Client: I have a minibinder of 63 residues against a YhcH/YjgK/YiaL family protein from Thiomicrospira.

Target: MILDHQYHATRYQGLHPAIDEAIAFIKDPTAIAQLSLGRQTISPKLDAIIDQYATGQSQDRYLEAHRRFVDLQLMLDGSEMMQVATLTDQTPVQAYDEQKDFALYNIPGQMIHVAQAHFVIFMPQDAHLPCLGQPSLMVKKLILKARIA

Starting design: MIEALYQLYVALRRAVKSSGKSGKEKKELKKLLKEIYDQIKSFSDDSEYHRRIIRQAEFPFNN

Predicted complex (target, then binder):
């Protein structure tokens, strides 16, 4: 898992070509500003999602993990809490769904705070539950989905 | 709002599983649970937040 300020994003180049594209994209404020709400294809390896929502509570929610796509999540406006856990040999409560690219886990995690202008990169071992916080706090987020498999 | 629907969904799931309910009461609660689940699924769009809530509801509904 990587959590850092958008200013430092290029320090993480070299992980994977699709992740490198995502990192390069968030360094281009003009490209970000041109995105509309919803999902857009950026390249064969990269999709962008502009999302807006109110943060919520973690009760009776599961951490999720992905295998084919890596998420880079950048806070454009507002902040949120995320619950995170490193996967090793835990059994998922919902087995990996190959078509939707996710599995669900009922495991203890750590709470992290992701402030405005910060991004997080979730690798396949990074189980996560984002979008947490006080009700009615609004967030605008860029999610870059980078295909690694 | 999908968040409020999800909180109601969670409460209904707990009510179905609590001890002391008759088979008739459980059947009525399961019918309402399905109605709320169908409303949650109607938020299927490009929002990753909405898709995540739908995924969170689907596993417990089917189990």

How does it sit?

Consultant: Binder helix 1 meets a target loop, pairing E3 with target R61 and R14 with target D60. Binder S47, E48 and Y49 hydrogen-bond to D51 on a target strand, and helix 3 runs past target E64 toward Y62 and V93. All structures and binding effects here are computed, and none has been tested experimentally.

Client: What does Y49H/R51A/R52F/I53F in helix 3 do?

Consultant: It is predicted to be beneficial and becomes the running best. A51 removes a positive charge near target R39. F52 gives up arginine's salt bridge to target E64 but adds contact with target L129, F53 rests more fully against target R61, and H49 keeps the tyrosine's contacts. Less repulsion and better packing may both help, though no swap can be credited alone.

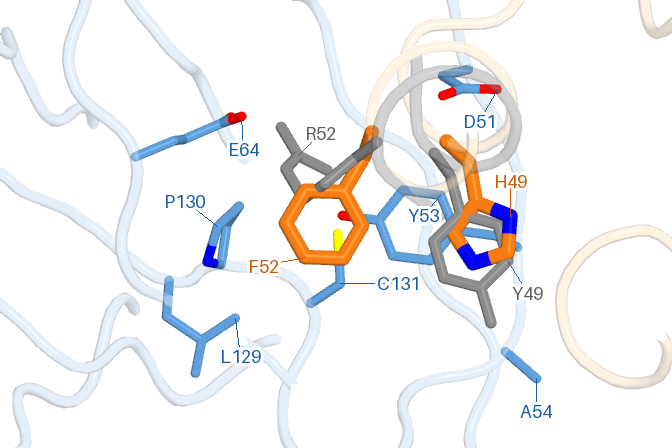
R52F and Y49H near target D51, E64, L129, P130 and C131, with old side chains gray, new ones orange and target residues blue. These views use one predicted model apiece and draw its polar contacts as dashes; the text goes by what most predictions agree on, which may be fewer bonds.

Client: And Y6F, in helix 1?

Consultant: The predicted effect is negative. The tyrosine hydrogen-bonds to the backbone of target D60, whereas phenylalanine only grazes the loop. The missing hydroxyl is the likely cause.

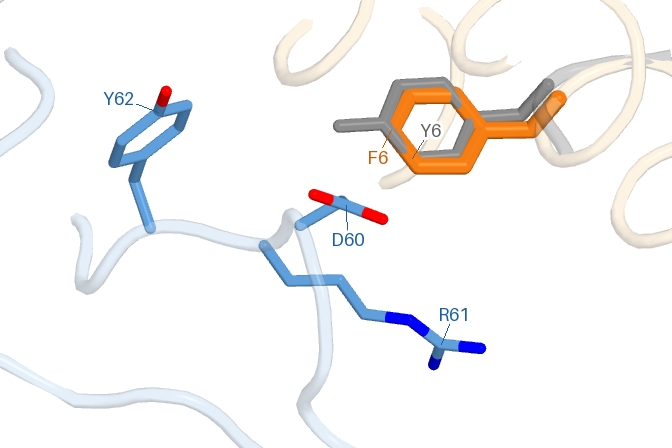
Y6F beside target D60, R61 and Y62.

Client: What about Q7N next door?

Consultant: This swap is predicted to be beneficial, so it joins the running best. Glutamine hardly meets target R61, but asparagine hydrogen-bonds to it, and binder Y6 settles against that arginine too. The shorter side chain seems to place its amide better.

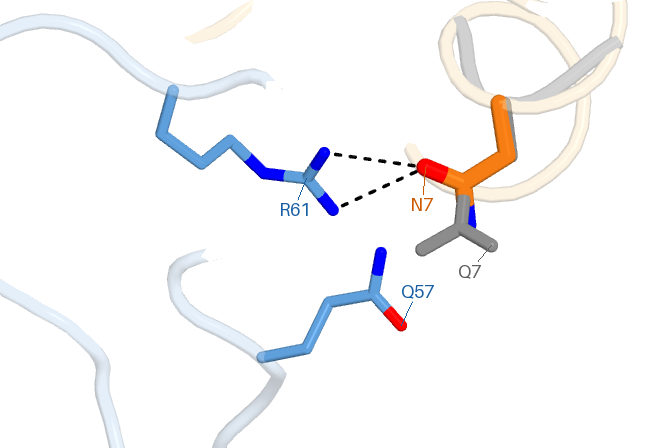
Q7N with target Q57 and R61.

Client: How does E3K/I54V/R55H/N62H fare?

Consultant: It is predicted to be strongly deleterious. No reliable placement emerges, so I can only reason from the old contacts. K3 puts a positive charge where glutamate pairs with target R61, and H55 is unlikely to reproduce arginine's salt bridge to target E64. Binder N62's hydrogen bond to target Q94 is also at risk, while I54 has little contact to lose.

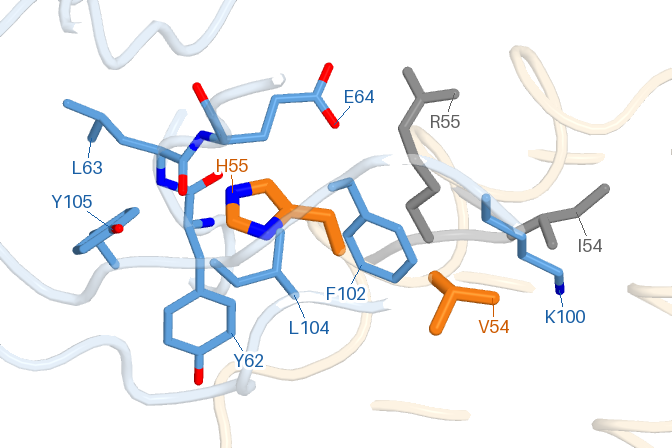
R55H and I54V laid onto the earlier design's pose, near target Y62, E64, K100 and F102.

Client: And R14Q/S47A/F53M/R55F?

Consultant: The predicted effect is strongly negative, and the binder's position is again uncertain. The swaps remove the charges that pair with target D60 and E64, the hydroxyl that bonds to target D51, and the ring against target R61. Any of these losses could matter.

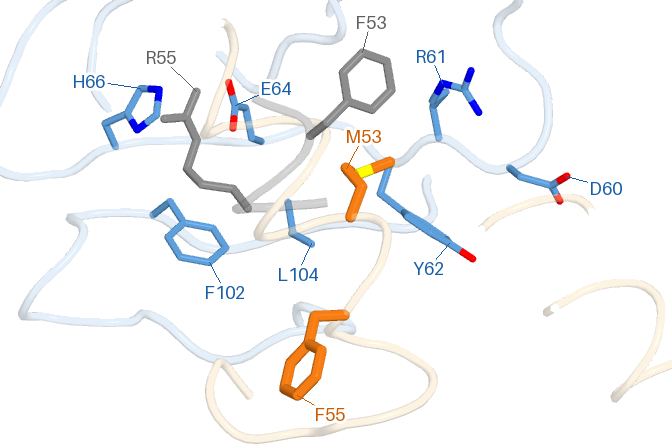
R55F and F53M laid onto the earlier design's pose, near target R61, Y62, E64 and F102.

Client: What happens with V10D in helix 1?

Consultant: On its own, it is predicted to be strongly deleterious. Valine rests against target D60, so aspartate would set one acid beside another. D10 instead pairs with target R61, and binder E3 and Y6 lose their hold on the loop. The new salt bridge appears to come at the expense of a better arrangement.

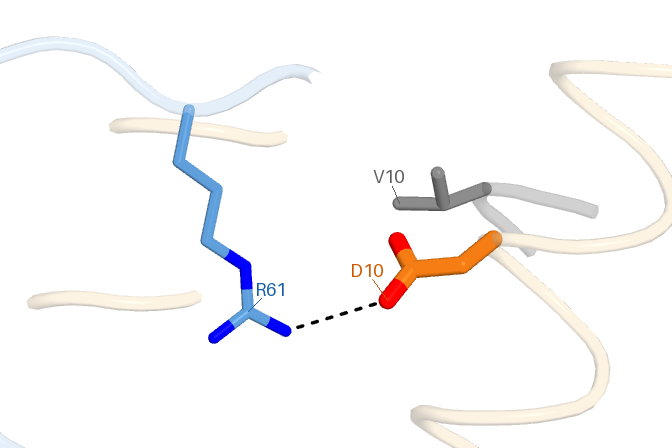
V10D near target R61, with the old binder laid onto the new pose.

Client: What of Y6K/F52H/E58Y/N63Y?

Consultant: Together they have a large negative predicted effect. K6 loses the tyrosine's contacts, and binder E3, N7 and V10 also let go of the target loop. H52 hydrogen-bonds to target E64 but leaves L129, while Y58 and Y63 contribute little contact. Given Y6F, losing that tyrosine probably explains part of the result.

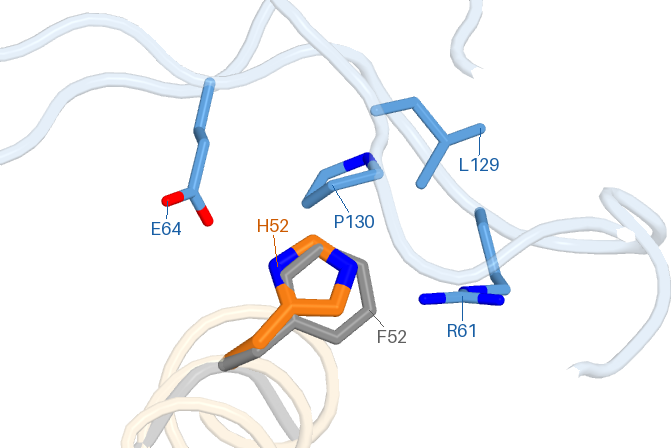
F52H among target R61, E64, L129 and P130.

Client: And N63Q, at the binder's tail?

Consultant: That is predicted to be neutral, and the running best keeps N63. Asparagine only brushes target V93 and Q94, and glutamine finds no lasting partner. Binder F59 and N62 lose hydrogen bonds to target Q94, which suggests those bonds matter little.

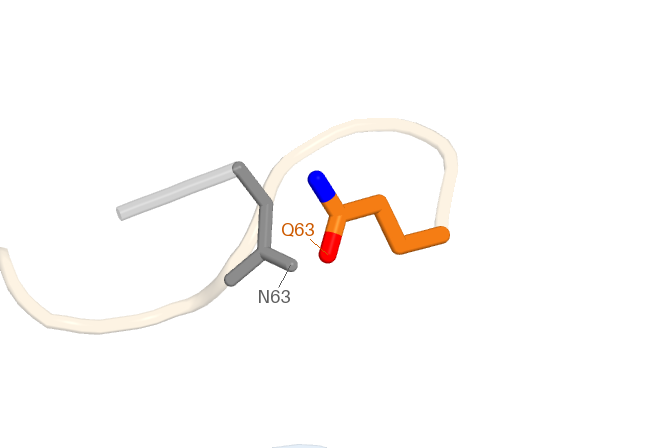
N63Q with the old binder laid onto the new pose and no target residue close enough to draw.

Client: How about E48K/Q56R/E58R/F59G in helix 3?

Consultant: This variant is predicted to be highly deleterious, with no dependable binding arrangement. K48 reverses a charge that pairs with target K145, R56 replaces an amide bonded to the backbone of target Y62, and G59 removes a ring lying against target Y62 and V93. R58 adds further positive charge, and glycine may weaken the helix. I cannot separate these effects.

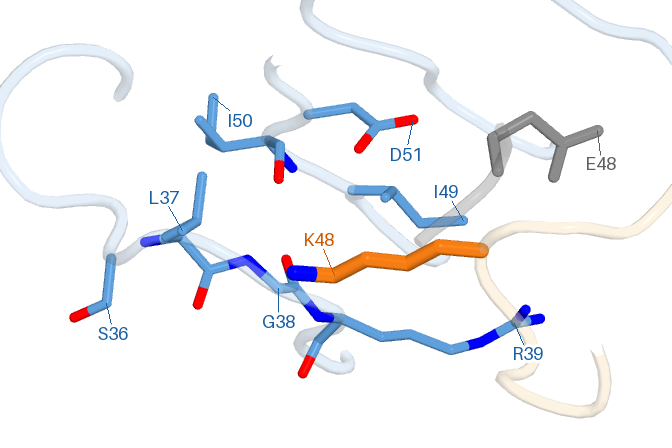
E48K laid onto the earlier design's pose, near target R39, I49 and D51.

Client: What does E3Q/V10S/L33R do?

Consultant: The predicted effect is negative. Q3 loses the salt bridge to target R61, S10 makes no lasting contact, and binder Y6 and N7 lose their hydrogen bonds. Binder R13 and K17 now reach target D60, apparently without compensating. Position 33, in helix 2, stays off the interface.

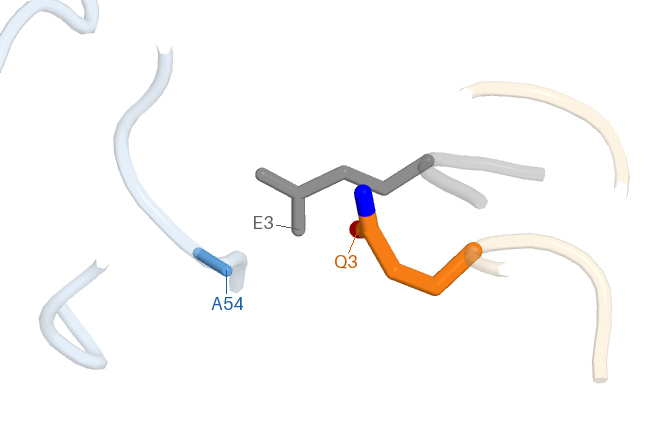
E3Q near target A54, with the old binder laid onto the new pose.

Client: And E58D in helix 3?

Consultant: It is predicted to be neutral and is not carried forward. Glutamate lies against target Q94 and F102, whereas aspartate pairs with target K100 but also sits near the like charge of target D97. With the binder's tail exchanging contacts too, gains and losses seem to cancel.

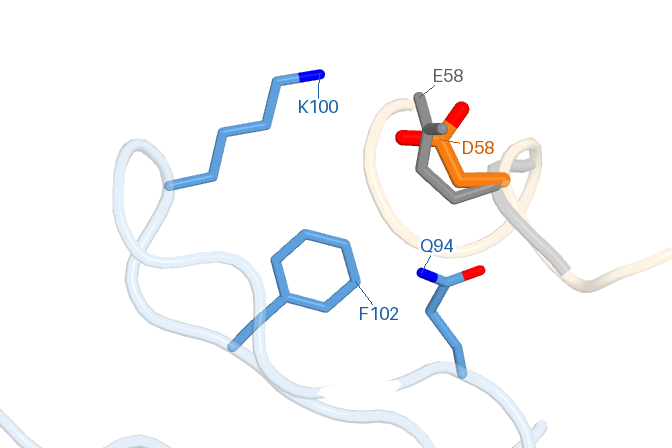
E58D with target Q94, K100 and F102.

Client: What about Y6N?

Consultant: The predicted effect is large and negative. Asparagine hydrogen-bonds to target R61, but the tyrosine's packing and its bond to the target D60 backbone go, as does binder E3's salt bridge. With Y6F, this suggests that both ring and hydroxyl count.

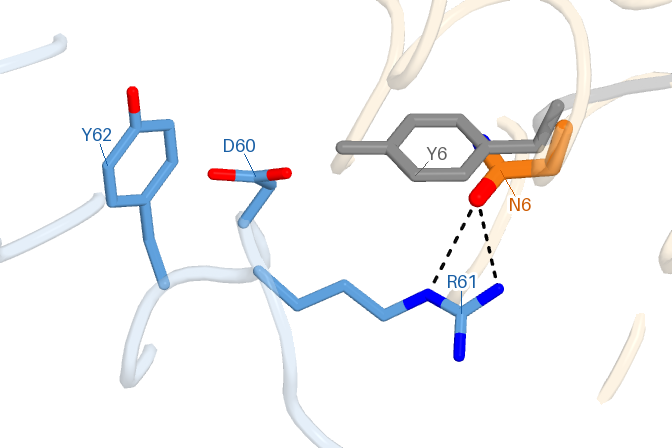
Y6N beside target D60, R61 and Y62.

Client: And the combination E3Q/V10S/F52H?

Consultant: It is predicted to be strongly deleterious. As in the other E3Q variant, binder positions 3, 6 and 7 lose their bonds to the target loop, and S10 only skims target R61. H52 again gains a hydrogen bond to target E64 while losing L129. The larger drop hints that phenylalanine suits position 52 better, though this variant also lacks L33R.

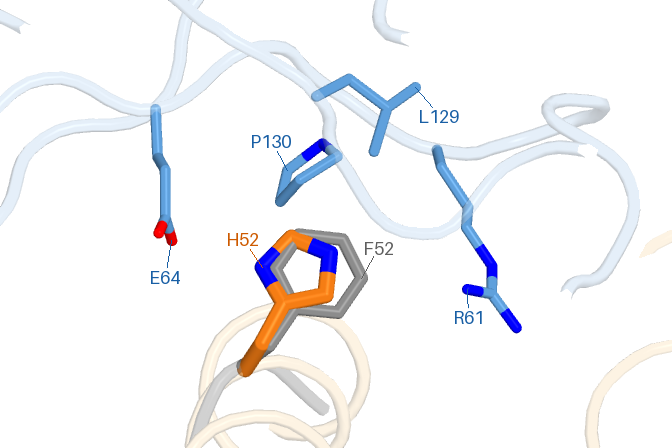
F52H with target R61, E64, L129 and P130.

Client: What does E3D do alone?

Consultant: Its predicted effect is strongly negative. Aspartate keeps the charge but loses the salt bridge to target R61, and binder Y6 and N7 lose their hydrogen bonds as well. Glutamate's extra reach appears to hold this end of helix 1 in place.

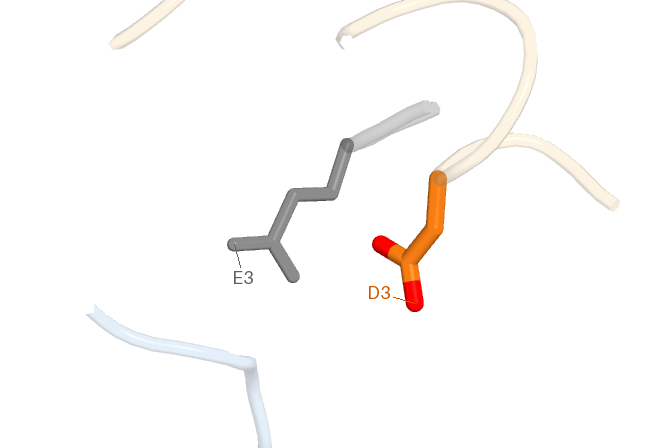
E3D with the old binder laid onto the new pose and no target residue close enough to draw.

Client: How does V10S/F53Y/P60L fare?

Consultant: It is predicted to be beneficial and becomes the running best. S10 hydrogen-bonds to target D60, and binder Y53 adds a hydrogen bond to target R61 while keeping the ring against it. L60 only brushes target Y62, and binder N7 gains a bond to target Q57. Both earlier V10S variants carry E3Q, so serine may need E3 to position it, but these swaps share the credit.

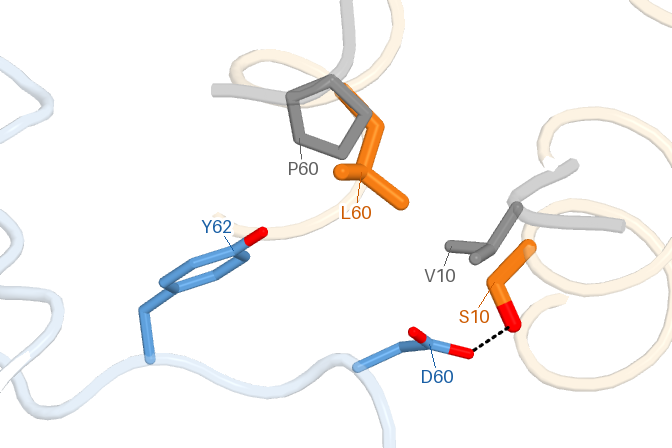
V10S and P60L with target D60 and Y62.

Client: And Y6K/Y53Q/Q56M/E58R on that design?

Consultant: The set is predicted to be strongly deleterious, and no trustworthy placement emerges. It removes both binder tyrosines that hold target D60 and R61, along with the amide bonded to the backbone of target Y62. R58 also puts a positive charge where glutamate now pairs with target K100. Each is a plausible cause.

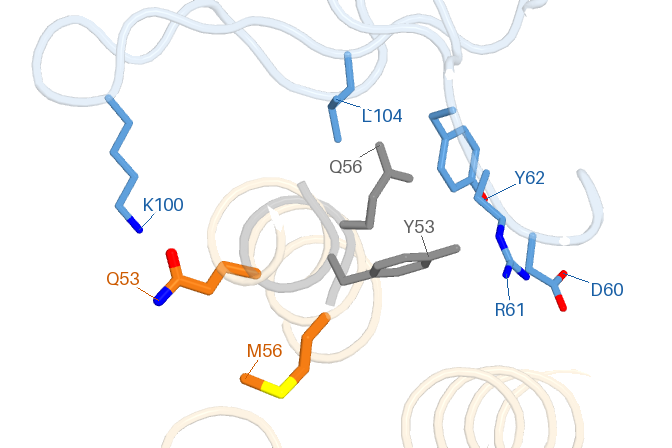
Y53Q and Q56M laid onto the earlier design's pose, near target D60, R61, Y62 and K100.

Client: Which design comes out best overall?

Consultant: The one carrying Q7N/V10S/Y49H/R51A/R52F/I53Y/P60L relative to the start. Its predicted binding is far better, and its interface is modelled with confidence.

Final design: MIEALYNLYSALRRAVKSSGKSGKEKKELKKLLKEIYDQIKSFSDDSEHHAFYIRQAEFLFNN

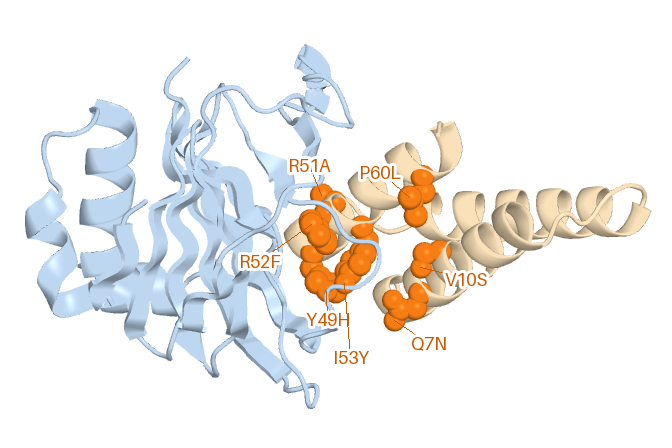
The whole final complex, with the target pale blue, the binder pale orange and side chains that differ from the start as orange spheres.

Client: So what does this target want from a binder?

Consultant: The predictions most clearly favor a precise fit around target D60 and R61: a long acid at binder position 3, tyrosine at 6 and a short amide at 7, each supported by single swaps. Serine at 10 and tyrosine at 53 add hydrogen bonds there, though their support comes from a combined variant.

Also on grouped evidence, they favor R14 facing target D60, S47 at target D51, E48 at target K145 and R55 at target E64. Binder F52 covers target L129 and P130, while Q56 and F59 hold target Y62. Position 58 accepts either acid, and 63 tolerates either amide.

They disfavor shortening E3, replacing Y6, putting an acid at 10, and probably neutralizing E3 or placing positive charges opposite target R39, R61, K100 or K145. A new polar contact seems a poor trade if it disrupts the network around target D60 and R61.